A binder for this site has to solve two problems at once. Much of the surface is greasy and offers nonpolar side chains a place to pack, but arginines and aspartates crowd around it, so a charge that suits one spot may be repelled a few residues away. The target is the DUF3558 domain-containing protein from Rhodococcus fascians, and the binder is a 63-residue minibinder with three helices. Every structure here is a computed model, and every verdict on binding is a prediction drawn from such models, not a measurement.

Target sequence: MVGLMMLVAGCGESTPSAPNAALPTSTSAAPIATEPWDPCTIPDNAVEVAGLDVESKSSNLFGDAPLSNDWKTCIWTDPDPGSWYFLGAFSGFHSLDDLEANDRFNQFSKVDGLGGYQFLRADRPAGRSCGMAFEVEKGLVYFVLDTRAASEPARDPCVEIENIARTTRASLPPISN
Starting binder, the first template: MKGKYSVEELLYIAVTQIDINATKEDMEKALKELEEKFEKGNYSEEEKKKIIVEKAKEIKESR

Here is the predicted structure of the unmutated complex.
Amino acid sequence: MVGLMMLVAGCGESTPSAPNAALPTSTSAAPIATEPWDPCTIPDNAVEVAGLDVESKSSNLFGDAPLSNDWKTCIWTDPDPGSWYFLGAFSGFHSLDDLEANDRFNQFSKVDGLGGYQFLRADRPAGRSCGMAFEVEKGLVYFVLDTRAASEPARDPCVEIENIARTTRASLPPISN
Amino acid sequence: MKGKYSVEELLYIAVTQIDINATKEDMEKALKELEEKFEKGNYSEEEKKKIIVEKAKEIKESR
Repeated sequence: MVGLMMLVAGCGESTPSAPNAALPTSTSAAPIATEPWDPCTIPDNAVEVAGLDVESKSSNLFGDAPLSNDWKTCIWTDPDPGSWYFLGAFSGFHSLDDLEANDRFNQFSKVDGLGGYQFLRADRPAGRSCGMAFEVEKGLVYFVLDTRAASEPARDPCVEIENIARTTRASLPPISN
Repeated sequence: MKGKYSVEELLYIAVTQIDINATKEDMEKALKELEEKFEKGNYSEEEKKKIIVEKAKEIKESR
């Protein structure tokens, strides 16, 4: 170390030199980057009581690696052999405002006693899908129930998603205030 | 087809996971392009999924 850079008071009170080594530094702060809550951790018994097919659970339709670090995803279908819907659960470091700002979603309304907001997909025909969003600690969790492309709704998607949300609510992160 | 998802369903799930800010126009354009590509070519289901994911990434990167 040197002296030579130190011949210039450049070393912050001043470190003598490091010859050429990038020394390991002890970092006193763990990275605060946390992953979003994982909706695939909803217990299987809650999933079953909600009327979802436990065996259909999938976190990765597209291969081995997640598509994004910003969202955790879990997908289930209903258990009937001719399944009429899938449920997507999405969790990320986002807010309800992010959904409200997107023209693919509309008609947000608060659901009494649940702490969540129902919404519709504006990019799908009426009556084929319904969403439910929760602002939770450190982010957003939302569900979308979509009638499958080759099926007709067997029940009202909004009634079905409300039942799923009420049944699984205790398994979600706490609502943020 | 209980365990098989349509091109439209896969695109929606991929885009929602990658880019919550995609618009209706983004989705409509991407779906049209994917359907035309898959009509003109022969792709396995695994290849279709890869192509759909790349389209979703392109939507995000164009912003």

The target's greasy residues include L61, F62, L67, I75, F86 and F90. Around them lie its basic R104, R121, R124 and R148 and its acidic D53, D123 and D146. In the template, helix 1 of the binder lays L10, I13 and A14 on the greasy part, while E8 and E9 pair with R124 and R148. Each variant below is compared with the template of the moment, which changes only when a variant is predicted to bind better.

## Variant 1: D19->Y/K60->H

Q: D19 is in the loop after binder helix 1, and K60 is in helix 3. With respect to the target, is the D19->Y/K60->H variant predicted to bind more tightly than the template?

A: No; predicted binding is weaker, and the template stays. D19 lies at the edge of the target's R104, and Y19 has no steady contact. K60 touches nothing steadily before or after. One plausible reason is the loss of a negative charge near an arginine.

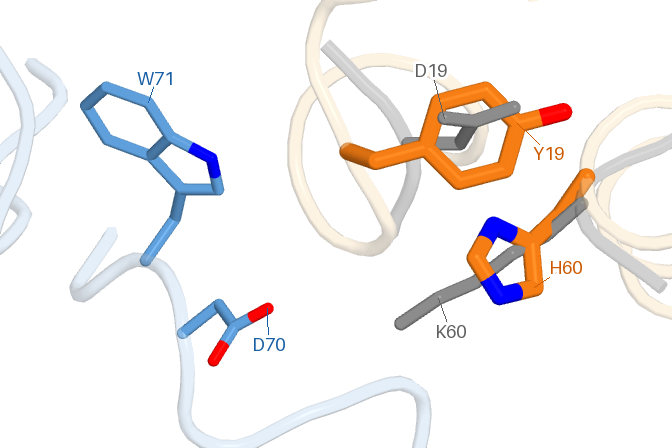
D19->Y/K60->H near the target's D70 and W71, with the old side chains gray, the new ones orange and the target's residues blue. Throughout, dashed lines are the polar contacts of just the one model drawn; some don't hold up in repeat predictions, and the text doesn't count them.

## Variant 2: M1->W/Y12->Q

Q: M1 is in the leading loop and Y12 is in helix 1. Does M1->W/Y12->Q make this a weaker predicted binder of the target?

A: Yes, weaker, so the template is kept. W1 loses the backbone hydrogen bond that M1 makes to the target's R148. Q12 still packs on R121 and adds a hydrogen bond to it. Elsewhere, K2 and N21 each lose a hydrogen bond. With gains and losses mixed, the contacts don't show which replacement matters.

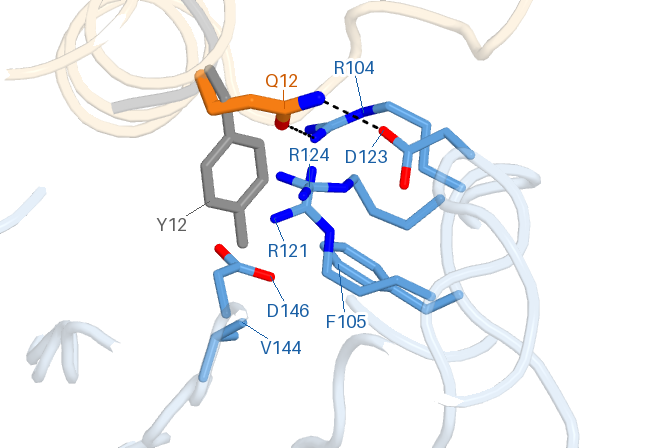
Y12->Q among target residues including R121, D123, R124 and D146.

## Variant 3: I13->V/N21->G

Q: I13 is on the greasy face of helix 1, and N21 is in the loop that follows. Does I13->V/N21->G help or hurt predicted binding?

A: Neither; the two are computed to be comparable, and the template stays. V13 keeps its packing on the target's L61 and F62 but loses I75 and F86. G21 gives up the backbone hydrogen bond to N102. Probably V13 is still greasy enough to suit this surface.

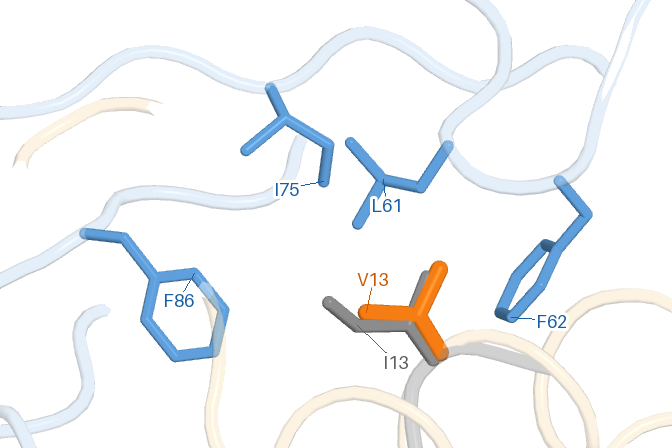
I13->V beside the target's L61, F62, I75 and F86.

## Variant 4: I13->Y/A22->H

Q: I13 comes up again, now with A22 from the loop between helices 1 and 2. If I13->Y/A22->H were made, would you call the result a stronger or weaker predicted binder?

A: Weaker; the template is unchanged. Y13 actually touches more of the target, adding G88 and F90 and a hydrogen bond to the backbone of G88. H22 swaps backbone hydrogen bonds to N102 and R104 for packing on R104 and a hydrogen bond to D123. E8 also loses its salt bridge with R124. Perhaps a bulkier, more polar side chain suits the greasy site less well, but H22 may share the blame.

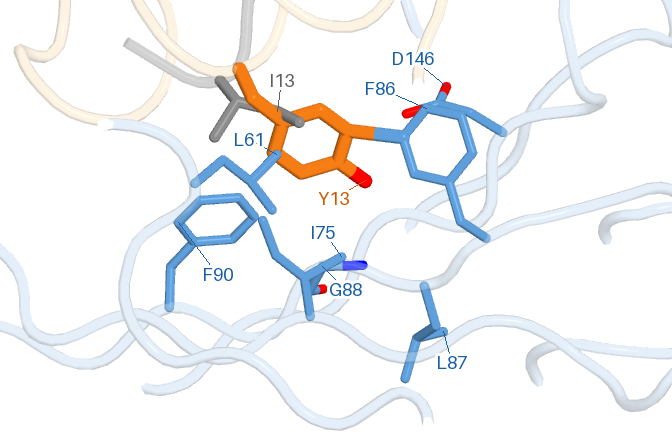
I13->Y among target residues including L61, F86, G88 and F90.

## Variant 5: K2->M/A22->T

Q: K2 is in the leading loop, A22 in the loop before helix 2. With respect to the target, is the K2->M/A22->T variant predicted to bind more tightly than the template?

A: No, predicted binding is essentially unchanged, and the template stays. K2 has a salt bridge with the target's D53 and a hydrogen bond to the backbone of P79; M2 has no steady contact. T22 keeps A22's backbone hydrogen bonds to N102 and R104. The K2 contacts may therefore contribute little in this template.

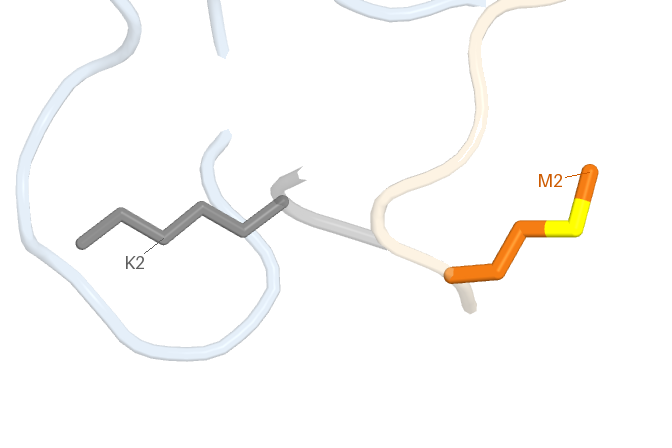
K2->M, with the old binder laid onto the new pose; no target residue is close enough to be drawn.

## Variant 6: K2->N/N21->R

Q: Both residues are in loops at the edge of the interface. Does K2->N/N21->R make this a weaker predicted binder of the target?

A: No, predicted binding is about the same, and the template remains. N2, like M2, loses the contacts to D53 and P79. R21 only grazes N102, where N21 makes a backbone hydrogen bond. Meanwhile I20 gains packing on the target's F105 and Y142, which may offset some of the loss.

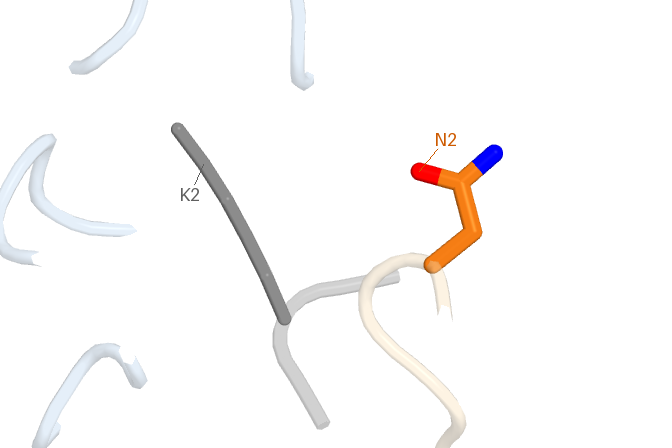
K2->N, with the old binder laid onto the new pose; no target residue is close enough to be drawn.

## Variant 7: K2->R/E9->R

Q: K2 is in the leading loop, and E9 is near the start of helix 1. Does K2->R/E9->R help or hurt predicted binding?

A: It hurts, and the template stays. E9 packs on the target's F86 and has a salt bridge with R148. R9 keeps the F86 contact but loses that salt bridge and brings its positive charge close to R124. R2 trades the D53 salt bridge for a backbone hydrogen bond to R148. Reversing the charge beside basic residues is a likely cause, though the replacements came together.

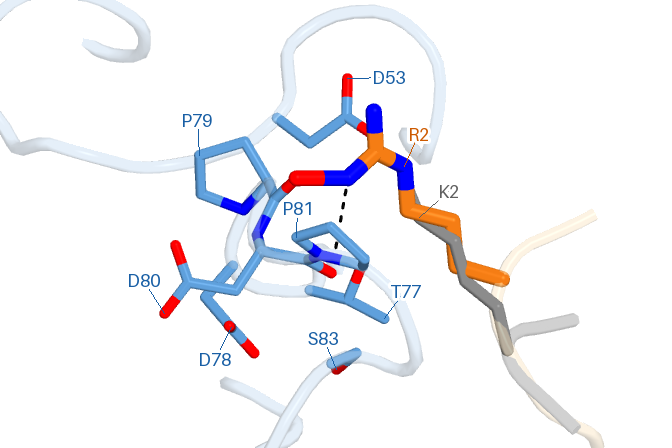
K2->R near target residues including D53, T77 and P79.

## Variant 8: K4->E/M27->S

Q: K4 is in the leading loop and M27 is in helix 2. If K4->E/M27->S were made, would you call the result a stronger or weaker predicted binder?

A: Neither; it is modelled as comparable, so the template is kept. E4 retains the hydrogen bond to the target's R148, which comes from the binder's backbone. M27 and S27 alike only graze R104. A contact made by the backbone can plausibly survive a change of side chain.

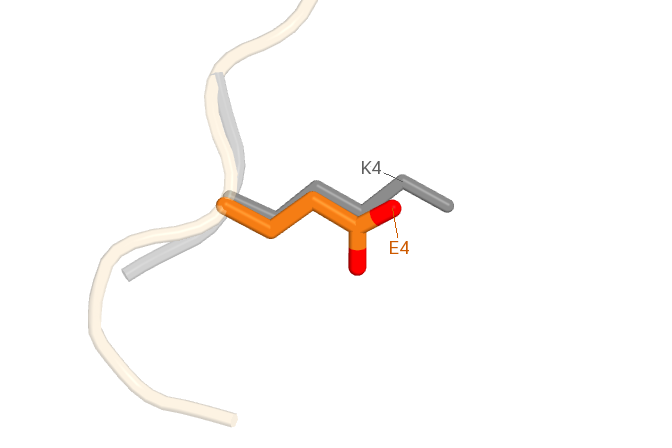
K4->E; no target residue is close enough to be drawn.

## Variant 9: T16->D/Q17->M

Q: These neighbors sit toward the end of helix 1. With respect to the target, is the T16->D/Q17->M variant predicted to bind more tightly than the template?

A: Yes, it is predicted to bind more tightly, and it becomes the new template. D16 keeps T16's packing on the target's F90 and adds salt bridges with R104 and R121. M17 keeps Q17's contacts with L67 and T73 and adds F62. An acid facing arginines and a greasy chain facing greasy residues both seem to fit, but their shares cannot be separated.

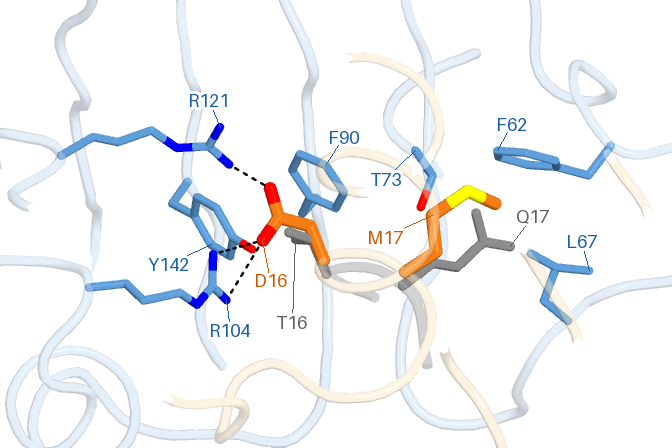
T16->D/Q17->M among target residues including F62, L67, F90, R104 and R121.

## Variant 10: L10->S/A14->W

Q: Both residues are on the greasy face of helix 1. Does L10->S/A14->W make this a weaker predicted binder of the target?

A: Yes, far weaker; the template with D16 and M17 stays. S10 keeps F62 but loses L61. W14 packs on F62 and also reaches L67, while I13 loses its own contact with F62. A small polar residue in a greasy patch is a likely handicap, and the bulk of W14 may disturb its neighbors; the pair does not say which matters more.

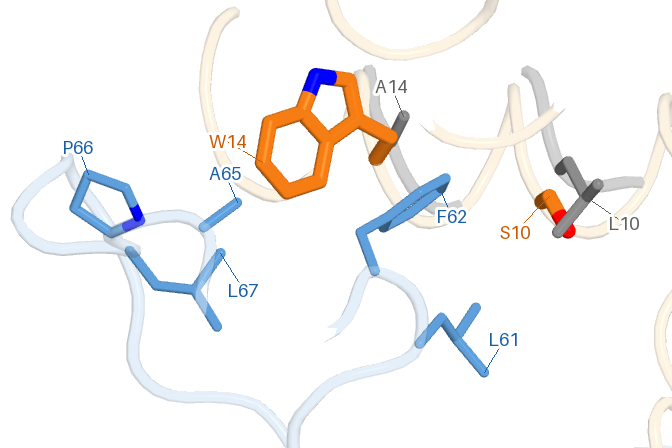
L10->S/A14->W beside target residues including L61, F62 and L67.

## Variant 11: M1->E/K49->F

Q: M1 is in the leading loop, and K49 is in helix 3. Does M1->E/K49->F help or hurt predicted binding?

A: It hurts, and the template is unchanged. F49 packs on the target's L61 and F62, but K49's hydrogen bond to the backbone of L61 is gone. E1 has no steady contact, and K2 loses its links to D53 and R148. The extra greasy contact perhaps does not repay the lost polar ones.

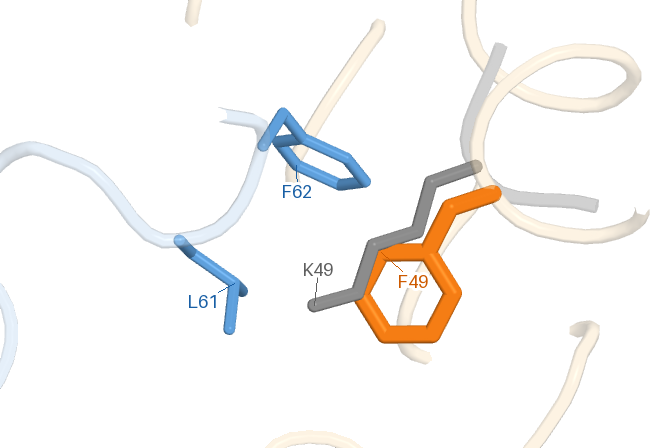
K49->F beside the target's L61 and F62.

## Variant 12: Y5->L/I20->V

Q: Y5 is in the leading loop, and I20 is in the loop after helix 1. If Y5->L/I20->V were made, would you call the result a stronger or weaker predicted binder?

A: Stronger, and it becomes the template. Yet L5 keeps only L61 of Y5's contacts, losing F86 and R148. V20 drops I20's packing on W71, L99, F105 and Y142, and its backbone hydrogen bond goes to R104 instead of N102. D19 gains a hydrogen bond to W71, but the contacts as a whole do not explain the predicted gain.

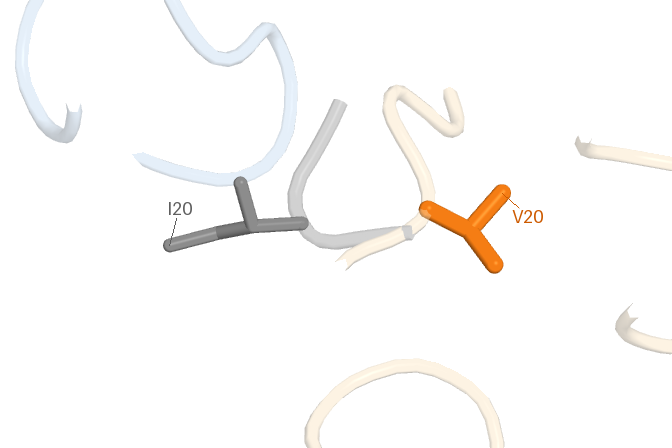
I20->V, with the old binder laid onto the new pose; no target residue is close enough to be drawn.

## Variant 13: L5->Y/Y12->W

Q: This returns position 5 to its original residue and changes Y12 in helix 1. With respect to the target, is the L5->Y/Y12->W variant predicted to bind more tightly than the template?

A: Yes, it is predicted to bind more tightly, and it is the new template, with V20 retained. Y5 packs on the target's L61, T77, F86 and R148, where L5 reaches only L61. W12 keeps Y12's contact with R124 and adds F86, D146 and A149. Larger aromatic surfaces plausibly help, but the credit is shared.

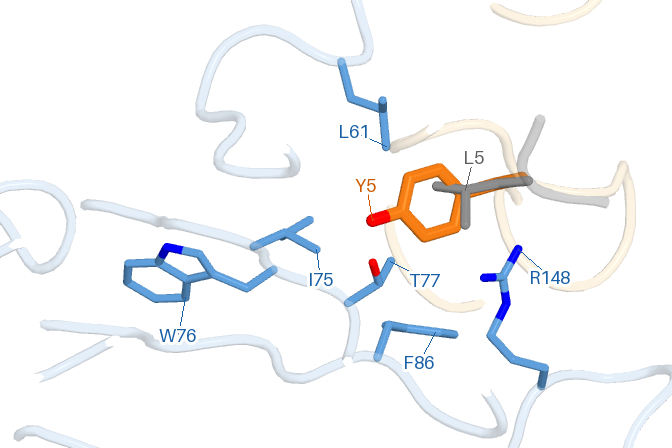
L5->Y among target residues including L61, T77, F86 and R148.

## Variant 14: D19->E/R63->T

Q: D19 is in the loop after helix 1, and R63 is the binder's last residue. Does D19->E/R63->T make this a weaker predicted binder of the target?

A: Yes, weaker, so the template stays. E19 still contacts W71 but loses D19's salt bridge with R104 and hydrogen bond to N102, and it sits near the target's acidic D70. T63 loses R63's salt bridge with D103. Lost charge pairing is a reasonable explanation, with either position able to contribute.

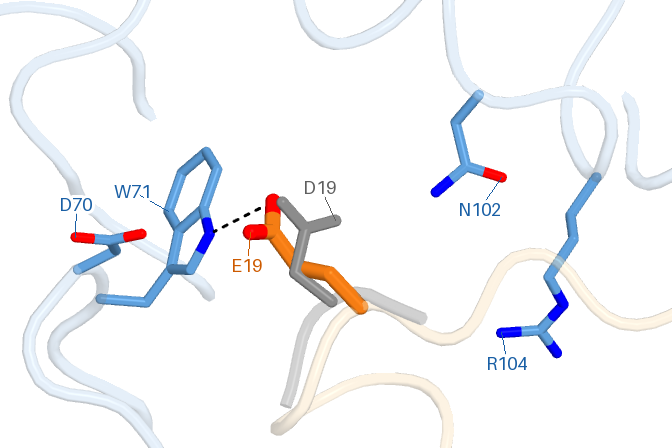
D19->E near the target's D70, W71, N102 and R104.

## Variant 15: K2->N/Y5->H

Q: Both residues are in the leading loop. Does K2->N/Y5->H help or hurt predicted binding?

A: Neither; the prediction is about level, and the template is kept. N2 replaces K2's salt bridge with D53 by a hydrogen bond to the same residue. H5 still packs on L61 and F86 but loses T77 and R148. An aromatic ring remains at position 5, which may be why little changes.

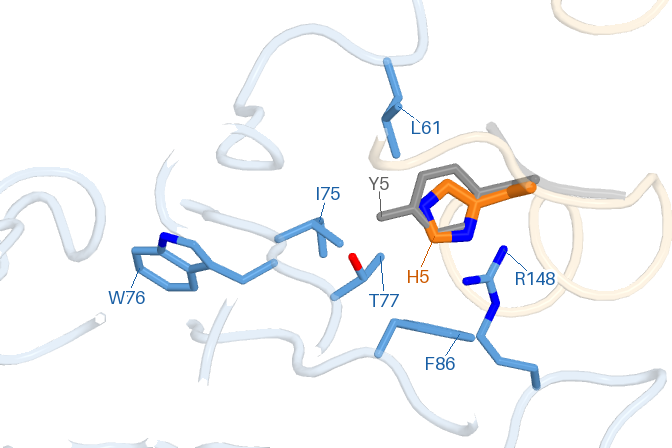
Y5->H among target residues including L61, T77, F86 and R148.

## Variant 16: Y5->L/D16->E

Q: Y5 is in the leading loop and D16 is in helix 1. If Y5->L/D16->E were made, would you call the result a stronger or weaker predicted binder?

A: Weaker, by a large margin; the template stays. The model no longer places this binder reliably, so its new contacts cannot be read. What is at stake is Y5's packing on L61, T77, F86 and R148, and D16's salt bridges with R104 and R121. E16 has the same charge on a longer side chain, so charge alone does not explain the result.

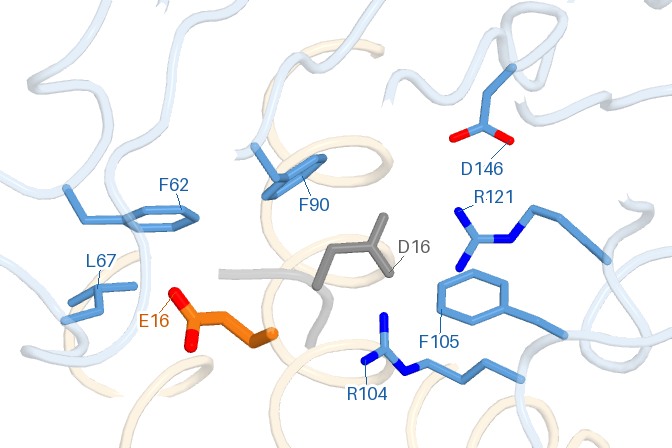
D16->E, with the variant laid onto the earlier design's pose, near target residues including F90, R104 and R121.

## Variant 17: A14->E/N21->R

Q: A14 is on the greasy face of helix 1, and N21 is in the next loop. With respect to the target, is the A14->E/N21->R variant predicted to bind more tightly than the template?

A: No; predicted binding is far weaker, and the template is unchanged. E14 still packs on the target's F62, but now with a charged side chain. R21 keeps N102 and loses N21's contacts with D103. Charge against a greasy ring is the likelier problem, since N21->R came with little change in an earlier template.

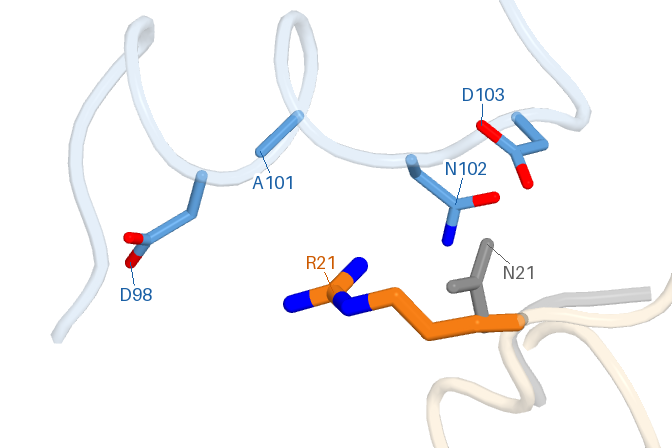
N21->R near the target's D98, A101, N102 and D103.

## Variant 18: K2->R/A22->S

Q: Both residues are in loops. Does K2->R/A22->S make this a weaker predicted binder of the target?

A: No, predicted binding is essentially unchanged, and the template stays. R2 keeps the salt bridge with D53 and adds one with the target's E55. S22, like A22, only skims N102, R104 and their neighbors. The additional salt bridge brings no predicted gain, perhaps because this edge matters little.

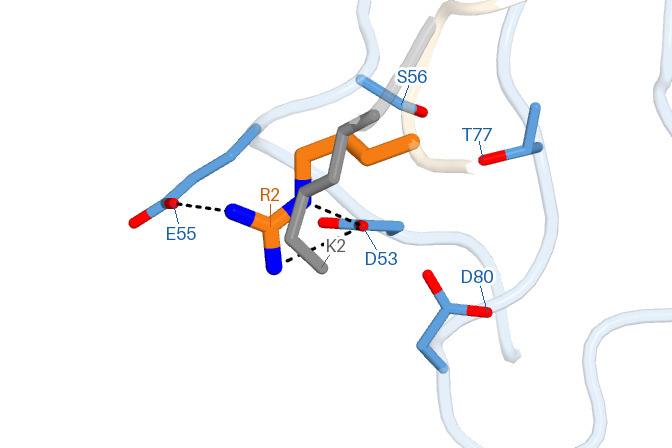
K2->R near target residues including D53, E55 and S56.

## Variant 19: K4->E/W12->Q

Q: K4 is in the leading loop, and W12 is in helix 1. Does K4->E/W12->Q help or hurt predicted binding?

A: Neither; the two are predicted to be comparable, so the template stands. E4 keeps the backbone hydrogen bond to R148. Q12 loses W12's packing on F86, D146 and A149, but packs on R121 and R124 and forms a hydrogen bond to D123. E8 also regains a salt bridge with R124. These polar contacts may make up for the lost aromatic surface.

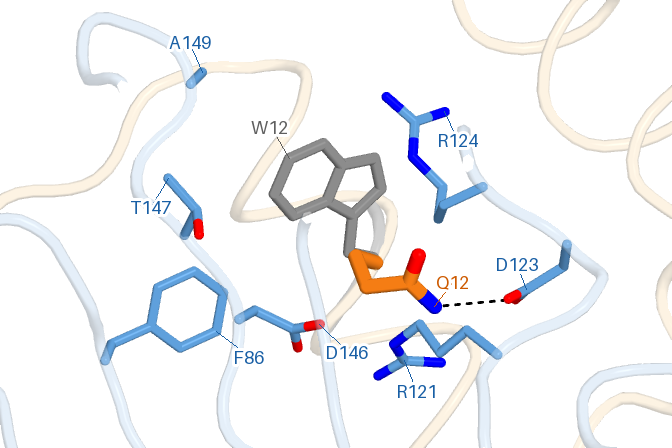
W12->Q among target residues including F86, R121, D123, R124 and D146.

## The strongest predicted design

The best design overall is the one formed by L5->Y/Y12->W. Relative to the start it carries Y12->W, T16->D, Q17->M and I20->V, with Y5 back in place. It is predicted to bind far better than the starting binder, and its modelled interface is confident.

Final binder: MKGKYSVEELLWIAVDMIDVNATKEDMEKALKELEEKFEKGNYSEEEKKKIIVEKAKEIKESR

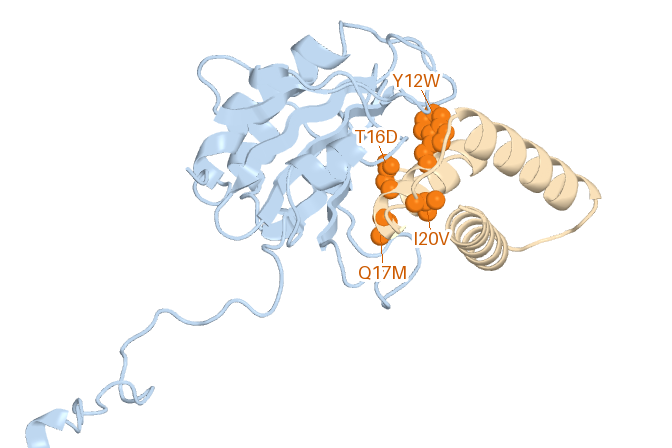
The whole final complex, with the target pale blue, the binder pale orange and the side chains that differ from the start shown as orange spheres.

## What this target wants from a binder

The predictions favor a greasy stripe along helix 1, set against the target's L61, F62, L67, I75 and F86. L10, I13, A14 and M17 supply it, and V53 helps from helix 3. Valine is tolerated at 13, while tyrosine there came with a predicted loss. Position 14 seems to need something small and uncharged: W and E each came with a large loss, though never alone.

Around that stripe, the predictions favor matched charge. E9 suits R148, and placing an arginine there came with weaker predicted binding. D16 suits R104 and R121, although D123 and D146 are close enough to repel it. Position 19 also appears to favor aspartate, since Y and E both came with losses, each alongside a second replacement.

Position 5 appears to accept Y or H; leucine came with a gain once and a large loss once, so its effect is unsettled. W12 arrived with a gain, yet Q later proved comparable in the models, so an aromatic there may be useful but is not shown to be necessary. K49 is best left alone on present evidence, which is a single paired variant.

Positions 2 and 4 look more forgiving, and so does 22 when it stays small; histidine there came with a loss that I13->Y may explain. The main things to avoid are polar or charged groups against the greasy center, positive charge facing the arginines, and the assumption that more contacts must mean tighter predicted binding.